Designing a minibinder against a BrnT family toxin

The target is a bacterial toxin of the BrnT family, with this sequence: MNFEWNELKDQRNYKKHGIFFAEAATALFDPHAIQIPDHDSDSSEERFIALGYSIKSRLLIVVYTIRTYVGKEEVYRIISARKATKTEQKQYEK

The starting design is an 88-residue minibinder: NLNQEVMKIFLKAFKKMAFSEKLDKATDAQVDKTFDSVAKKIIKDFPEIKKSKKLQKAVKKQAKSFAKLMKEFVKGHRVELADKKLSQ

A model of the two together, with the target as the first chain:
């Protein structure tokens, strides 16, 4: 399982949300992580939204894409991450 | 299945390092050595992998991916610690 991201977006995400993408990637290892609807569906590349606990025990919303480069395995590209809202936490606990 | 067992072993090693009290002091060399050692143990312990150079290469590649993620995790952890001190 491989991850990638834009370094400037990672820095901006930390300044804005307090979350580095390396932590966000660990939320994708949550066996109870769930998929939630993508409200920004007009993107040209298909996006996925995961709701899961990071290794730091923070419940995160992680937006990512899956890319396949020629001759390589799938790579998870992290786009953004933030803490879940109270409403989103209730969705995880259902 | 074999892939799930291998991933569980790598994730366990990742968690162990991530919860270490000395995480902020982990060097890139120490991270590389940690995940290289996990790969060697997997190759030794799983007969199907030990017999296959293709699977051995895949395990070593997965170890490099986890080491890369851990190096980024350590870097972020150091920044978070520094910011915590400045916000007090």
């Amino acid at each position: 399982m491989n991850f990638e991201w834009n370094e400037l977006k990672d820095q901006r995400n930390y300044k804005k949300h307090g979350i580095f993408f390396a932590e966000a990637a660990t939320a994708l290892f949550d066996p109870h992580a769930i998929q939630i609807p993508d409200h920004d569906s007009d993107s040209s590349e298909e996006r996925f939204i995961a709701l899961g606990y990071s290794i730091k025990s923070r419940l995160l919303i992680v937006v990512y894409t899956i890319r396949t480069y020629v001759g390589k395995e799938e790579v998870y590209r992290i786009i953004s991450a933030r803490k879940a809202t109270k409403t989103e936490q209730k969705q995880y606990e259902k | 299945n074999l892939n799930q067992e291998v991933m569980k072993i790598f994730l366990k090693a990742f968690k162990k390092m991530a919860f270490s009290e000395k995480l902020d002091k982990a060097t890139d060399a120490q991270v590389d050595k940690t995940f290289d050692s996990v790969a060697k143990k997997i190759i030794k312990d799983f007969p199907e992998i030990k017999k296959s150079k293709k699977l051995q290469k895949a395990v070593k590649k997965q170890a490099k991916s986890f080491a890369k993620l851990m190096k980024e995790f350590v870097k972020g952890h150091r920044v978070e610690l520094a910011d915590k001190k400045l916000s007090q």

The site on the target combines helix residues Y14, A22, E23, A25, T26 and F29 with loop residues M1, N2, F3, W5, F20, I55 and K56. It is largely hydrophobic, and the binder meets it with helices 1 and 4. All structures and outcomes here are computed predictions, not laboratory measurements. Each variant is made from the best design so far and compared with it, and changes carry forward only where stated.

The first variant, F66→V with L69→F in helix 4, ranks far lower. Originally, binder F66 rests on target F29, while L69 nestles among target F3, W5, A22 and F29. The binder now docks differently, with V66 on target I55 and F69 against F29, D30, Y53, S54 and I55. Both positions remain hydrophobic, so shape probably matters too.

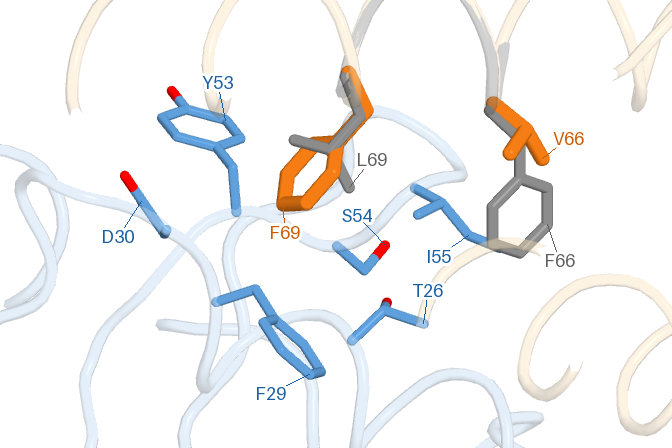
L69→F and F66→V near target F29, Y53 and I55, with the old binder overlaid on the new pose (old side chains gray, new ones orange, target residues blue). In every panel, a dashed line is a polar contact in that particular model; the text counts only contacts that most of the models share.

With K15→L and L69→I, predicted affinity decreases sharply. Binder K15, in helix 1, had lain against target I55, but this variant has no reliable docking. Isoleucine branches closer to the backbone than leucine and may fit the hollow around position 69 poorly, though either change could be responsible.

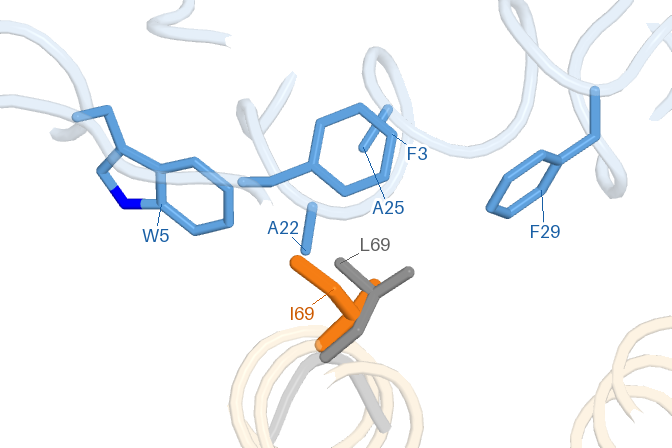
L69→I among target F3, W5, A22, A25 and F29.

Pairing K15→E with L69→A also ranks far lower, and the binder's placement is again uncertain. Alanine is presumably too short to reach the target aromatic rings that leucine touched, but its effect cannot be separated from the charge reversal at 15.

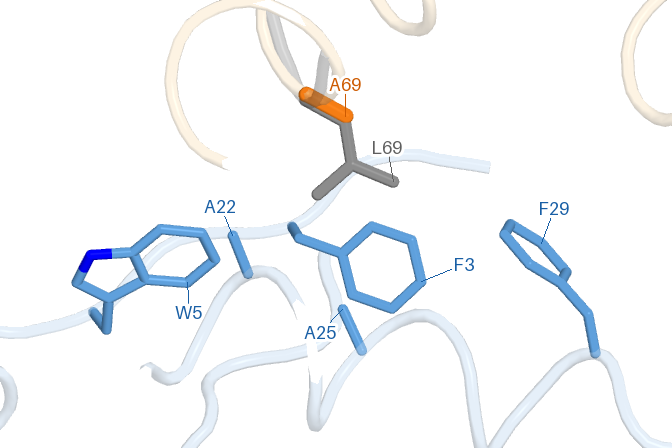
L69→A overlaid on the earlier pose, near target F3, W5 and F29.

L69→K with F73→N brings a large decrease in predicted affinity. Binder F73, a turn along helix 4 from L69, had spanned target A22, E23, I55 and K56. No dependable complex emerges, plausibly because a charge and a small amide replace two central hydrophobic side chains.

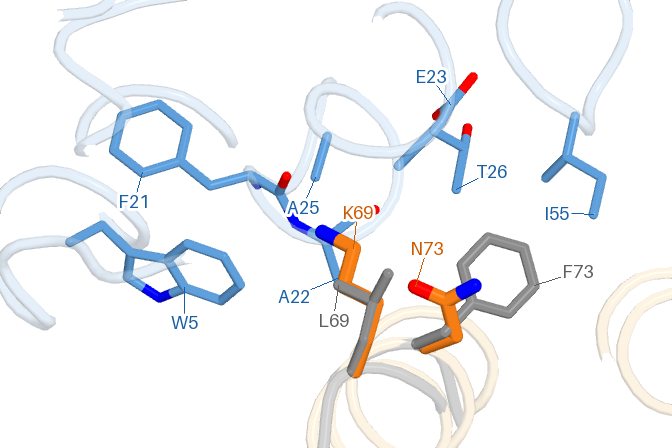
L69→K and F73→N overlaid on the earlier pose, near target W5, A22, E23 and I55.

The variant with L69→M and F73→N ranks far lower as well, with no trustworthy docking. Keeping position 69 hydrophobic with methionine is not enough here, which suggests that the ring at 73, the shape of leucine at 69, or both are important.

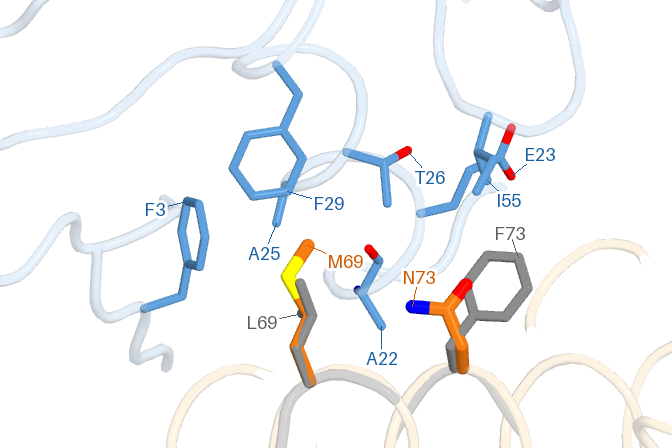
L69→M and F73→N overlaid on the earlier pose, near target F3, A22, F29 and I55.

Predicted affinity decreases with F14→V and Q62→F. In helix 1, binder F14 had covered target T26 and I55, whereas valine only grazes I55. In helix 4, phenylalanine cannot make the hydrogen bond from Q62 to the target's M1 backbone. Binder M7 picks up target F29, but binder L69 loses both W5 and F29, so the disturbance seems to spread to the center.

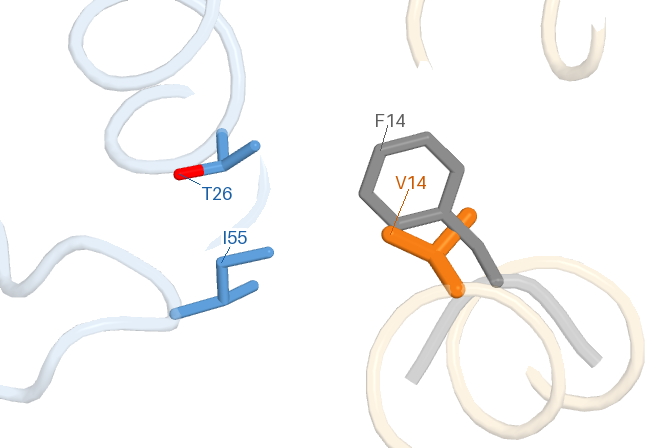
F14→V beside target T26 and I55.

K15→E together with D83→K ranks lower. The binder shifts position, and E15 lies against target F3 and hydrogen-bonds to its backbone, in place of the old contact with I55. Binder D83 had hydrogen-bonded to target Y14, while K83 finds no lasting partner. The new bond apparently does not repay what is lost.

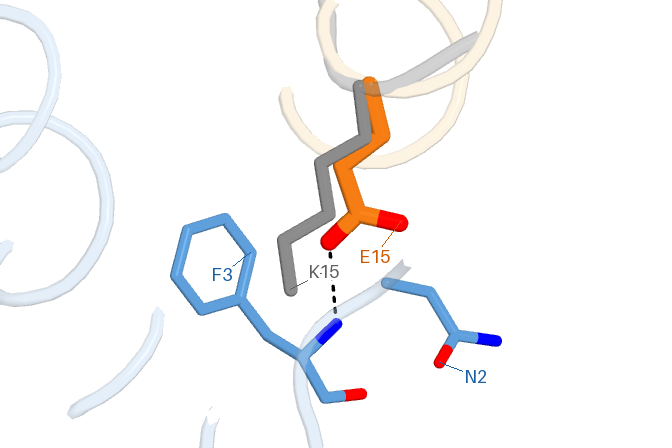
K15→E near target N2 and F3, with the old binder overlaid on the new pose.

F66→Q with E72→R leaves predicted affinity essentially unchanged, and neither change is kept. Binder E72 touches target W5 but sits near the like-charged E7. Arginine keeps the W5 contact and forms a salt bridge with E7, while Q66 hardly reaches target F29. Better electrostatics may be offsetting poorer packing.

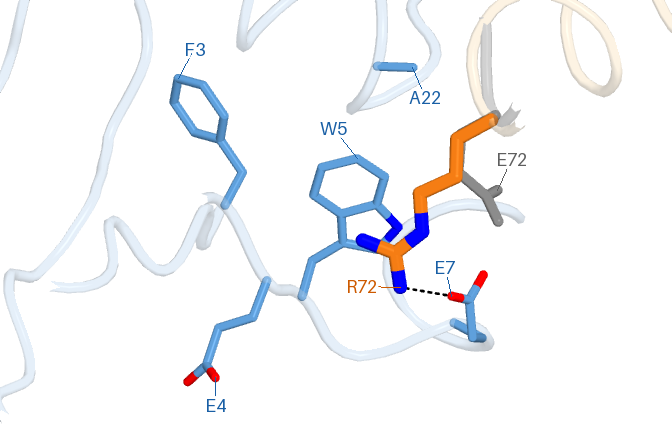
E72→R near target E4, W5 and E7.

Next, S65→Q with V79→T ranks far lower. Binder S65 had hydrogen-bonded to target N2, whereas glutamine leans on N2 and bonds to the M1 backbone. T79 still touches target F20. A hydroxyl beside that ring may be unfavorable, but the contacts do not explain so large a drop.

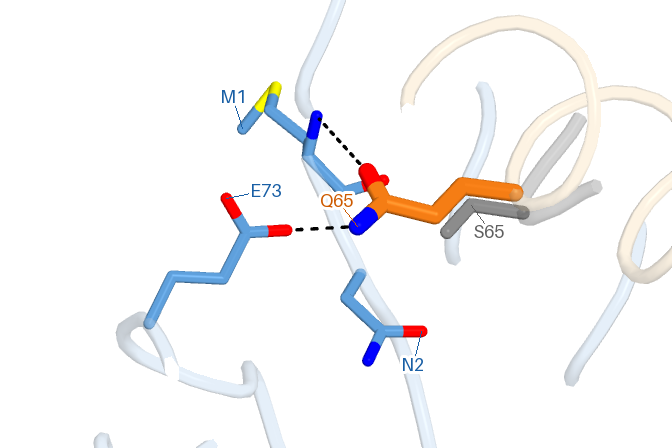
S65→Q near target M1, N2 and E73.

With A18→V and D32→N, predicted affinity increases, making this the best design so far, and both changes carry forward. Binder A18, in helix 1, only brushed target I55, and the larger valine packs against it. Binder M7 also gains target F29. Position 32, in helix 2, has no steady target contact before or after, so valine is the likelier contributor, although it is not tested alone.

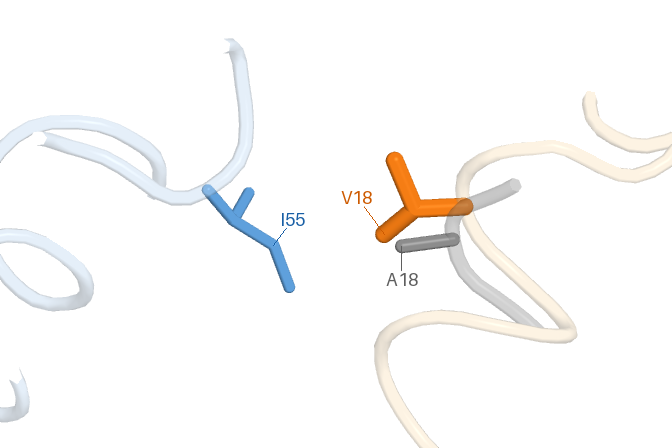
A18→V beside target I55.

Combining F19→V with V79→N ranks lower. Binder position 19 gives up its light touch on target I55, and N79 leaves target F20 and merely skims Y14. Binder F73 and D83 gain packing on target F20 and Y14 respectively, while binder L69 loses target A25. A polar amide probably suits the aromatic patch near 79 less well than valine.

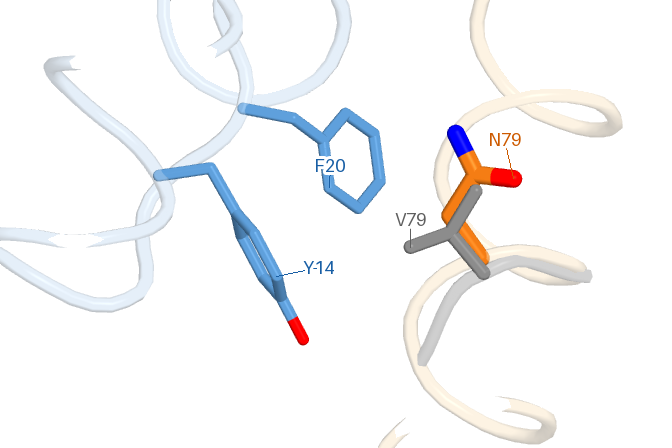
V79→N beside target Y14 and F20.

K15→G with S65→A decreases predicted affinity steeply. The binder settles into another arrangement, where A65 meets target I55 and G15 is marginally in contact with target N2 and F3. Glycine removes the side chain that lay on I55 and may also destabilize helix 1.

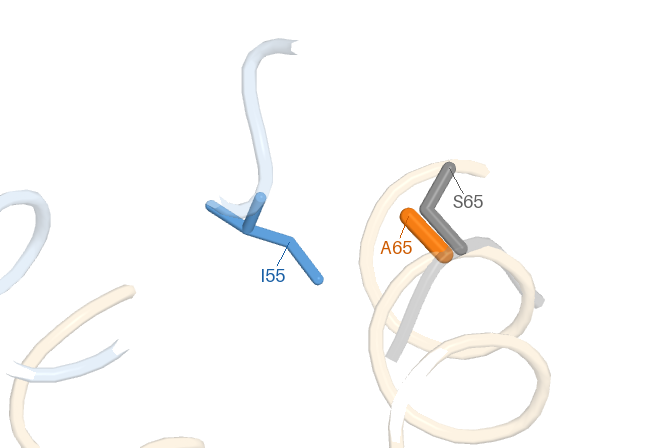
S65→A beside target I55, with the old binder overlaid on the new pose.

The helix 1 pair L11→I and K15→V ranks far lower. The original residues touched target F29 and I55 respectively, and the variant cannot be placed with confidence. Both replacements are beta-branched, which could cost reach and helix stability.

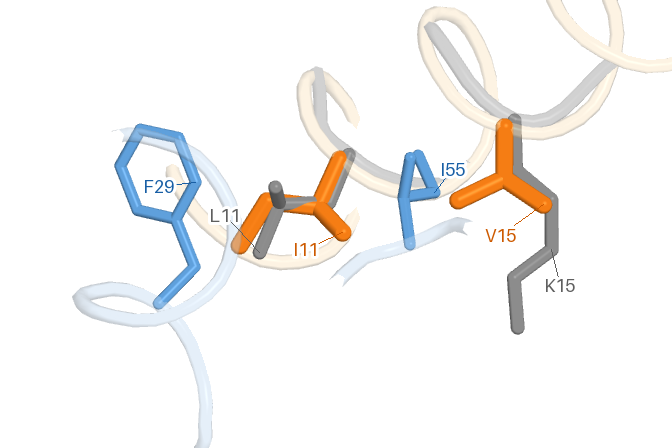
L11→I and K15→V overlaid on the earlier pose, near target F29 and I55.

For F14→W with K15→I, predicted affinity decreases greatly, and no convincing docking is found. Tryptophan may be too bulky for the space at target T26 and I55. Alternatively, isoleucine may be a poor substitute for lysine's long, flexible chain against I55.

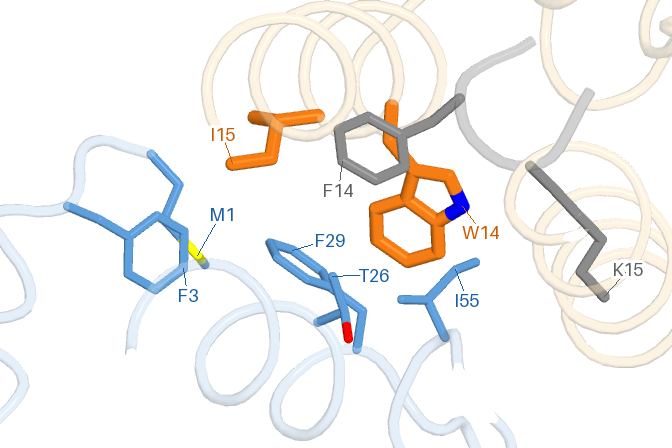
F14→W and K15→I near target T26, F29 and I55.

F66→L with L69→F ranks far lower. Binder F69 keeps all of leucine's target neighbors and adds T26, and binder D83 gains packing on target Y14. However, binder L66 and M7 are out of contact with target F29, binder F14 loses T26, and the Q62 hydrogen bond to target M1 disappears. The larger ring may be crowding out its neighbors, or the loss of F66 may loosen them.

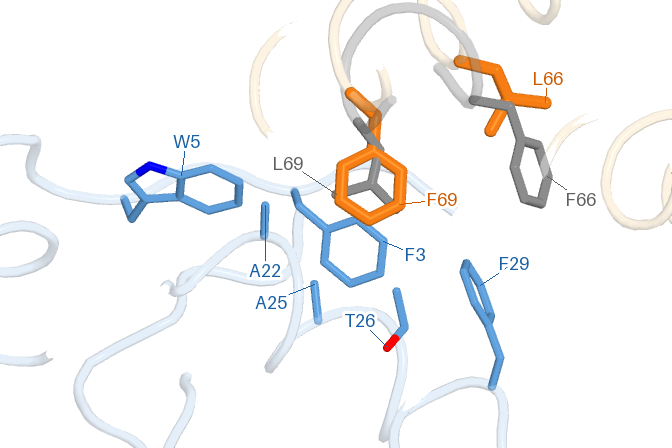
L69→F and F66→L near target F3, W5, T26 and F29.

A large decrease in predicted affinity follows F73→Y with G76→D. The binding geometry becomes uncertain, so any explanation is tentative. Tyrosine adds a hydroxyl to a closely packed ring, and aspartate puts a charge where binder G76 just reached the hydrophobic target F20.

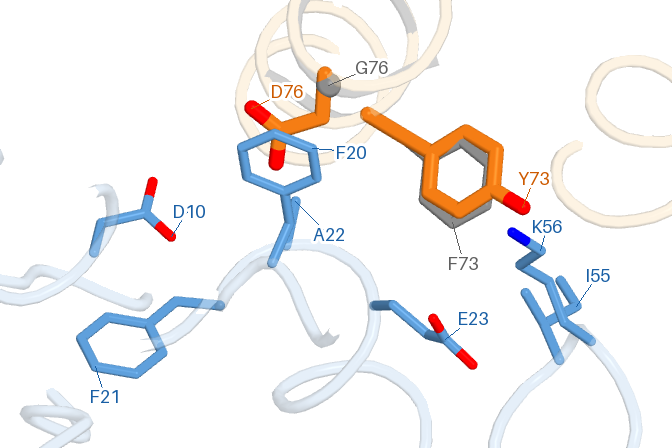
F73→Y and G76→D overlaid on the earlier pose, near target F20, E23, I55 and K56.

E72→A with V79→I ranks higher, and both changes are kept. Binder A72 still touches target W5 without placing a negative charge near E7. I79, one carbon larger than valine, reaches target Y14 as well as F20, and binder M7 adds target M1. Less repulsion and fuller packing are both plausible causes.

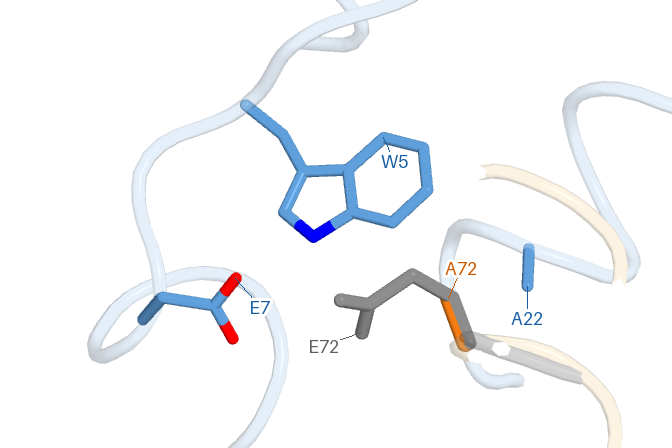
E72→A near target W5, E7 and A22.

That variant is the best overall. It carries A18→V, D32→N, E72→A and V79→I, and ranks far higher than the start, with a confidently predicted interface. Its sequence is: NLNQEVMKIFLKAFKKMVFSEKLDKATDAQVNKTFDSVAKKIIKDFPEIKKSKKLQKAVKKQAKSFAKLMKAFVKGHRIELADKKLSQ

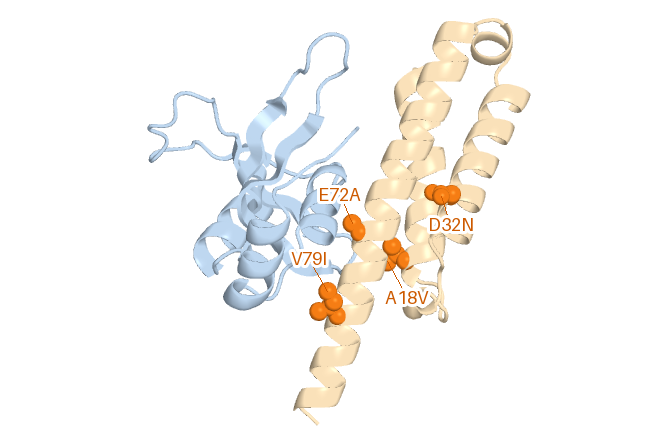
The final complex, with the target pale blue, the binder pale orange and side chains that differ from the start as orange spheres.

For this target, the predictions favor a closely fitted hydrophobic face. On the binder, that means leucine at 69 among target F3, W5, A22 and F29, and phenylalanine at 73 between target A22 and I55. Binder M7, L11 and F66 surround target F29, while binder F14, K15 and V18 cover target I55. Toward the edges, the best design retains hydrogen bonds from binder Q62 and D83 to target M1 and Y14, plus a salt bridge from binder E80 to target K56.

The predicted gains come with slightly larger aliphatic side chains at binder positions 18 and 79, and with removal of the acid at 72. The predictions disfavor variants that replace binder K15, L69 or F73, resize F14, or make 79 polar, even when the swap looks conservative. Because the changes all come in pairs, each preference at a single position remains an inference.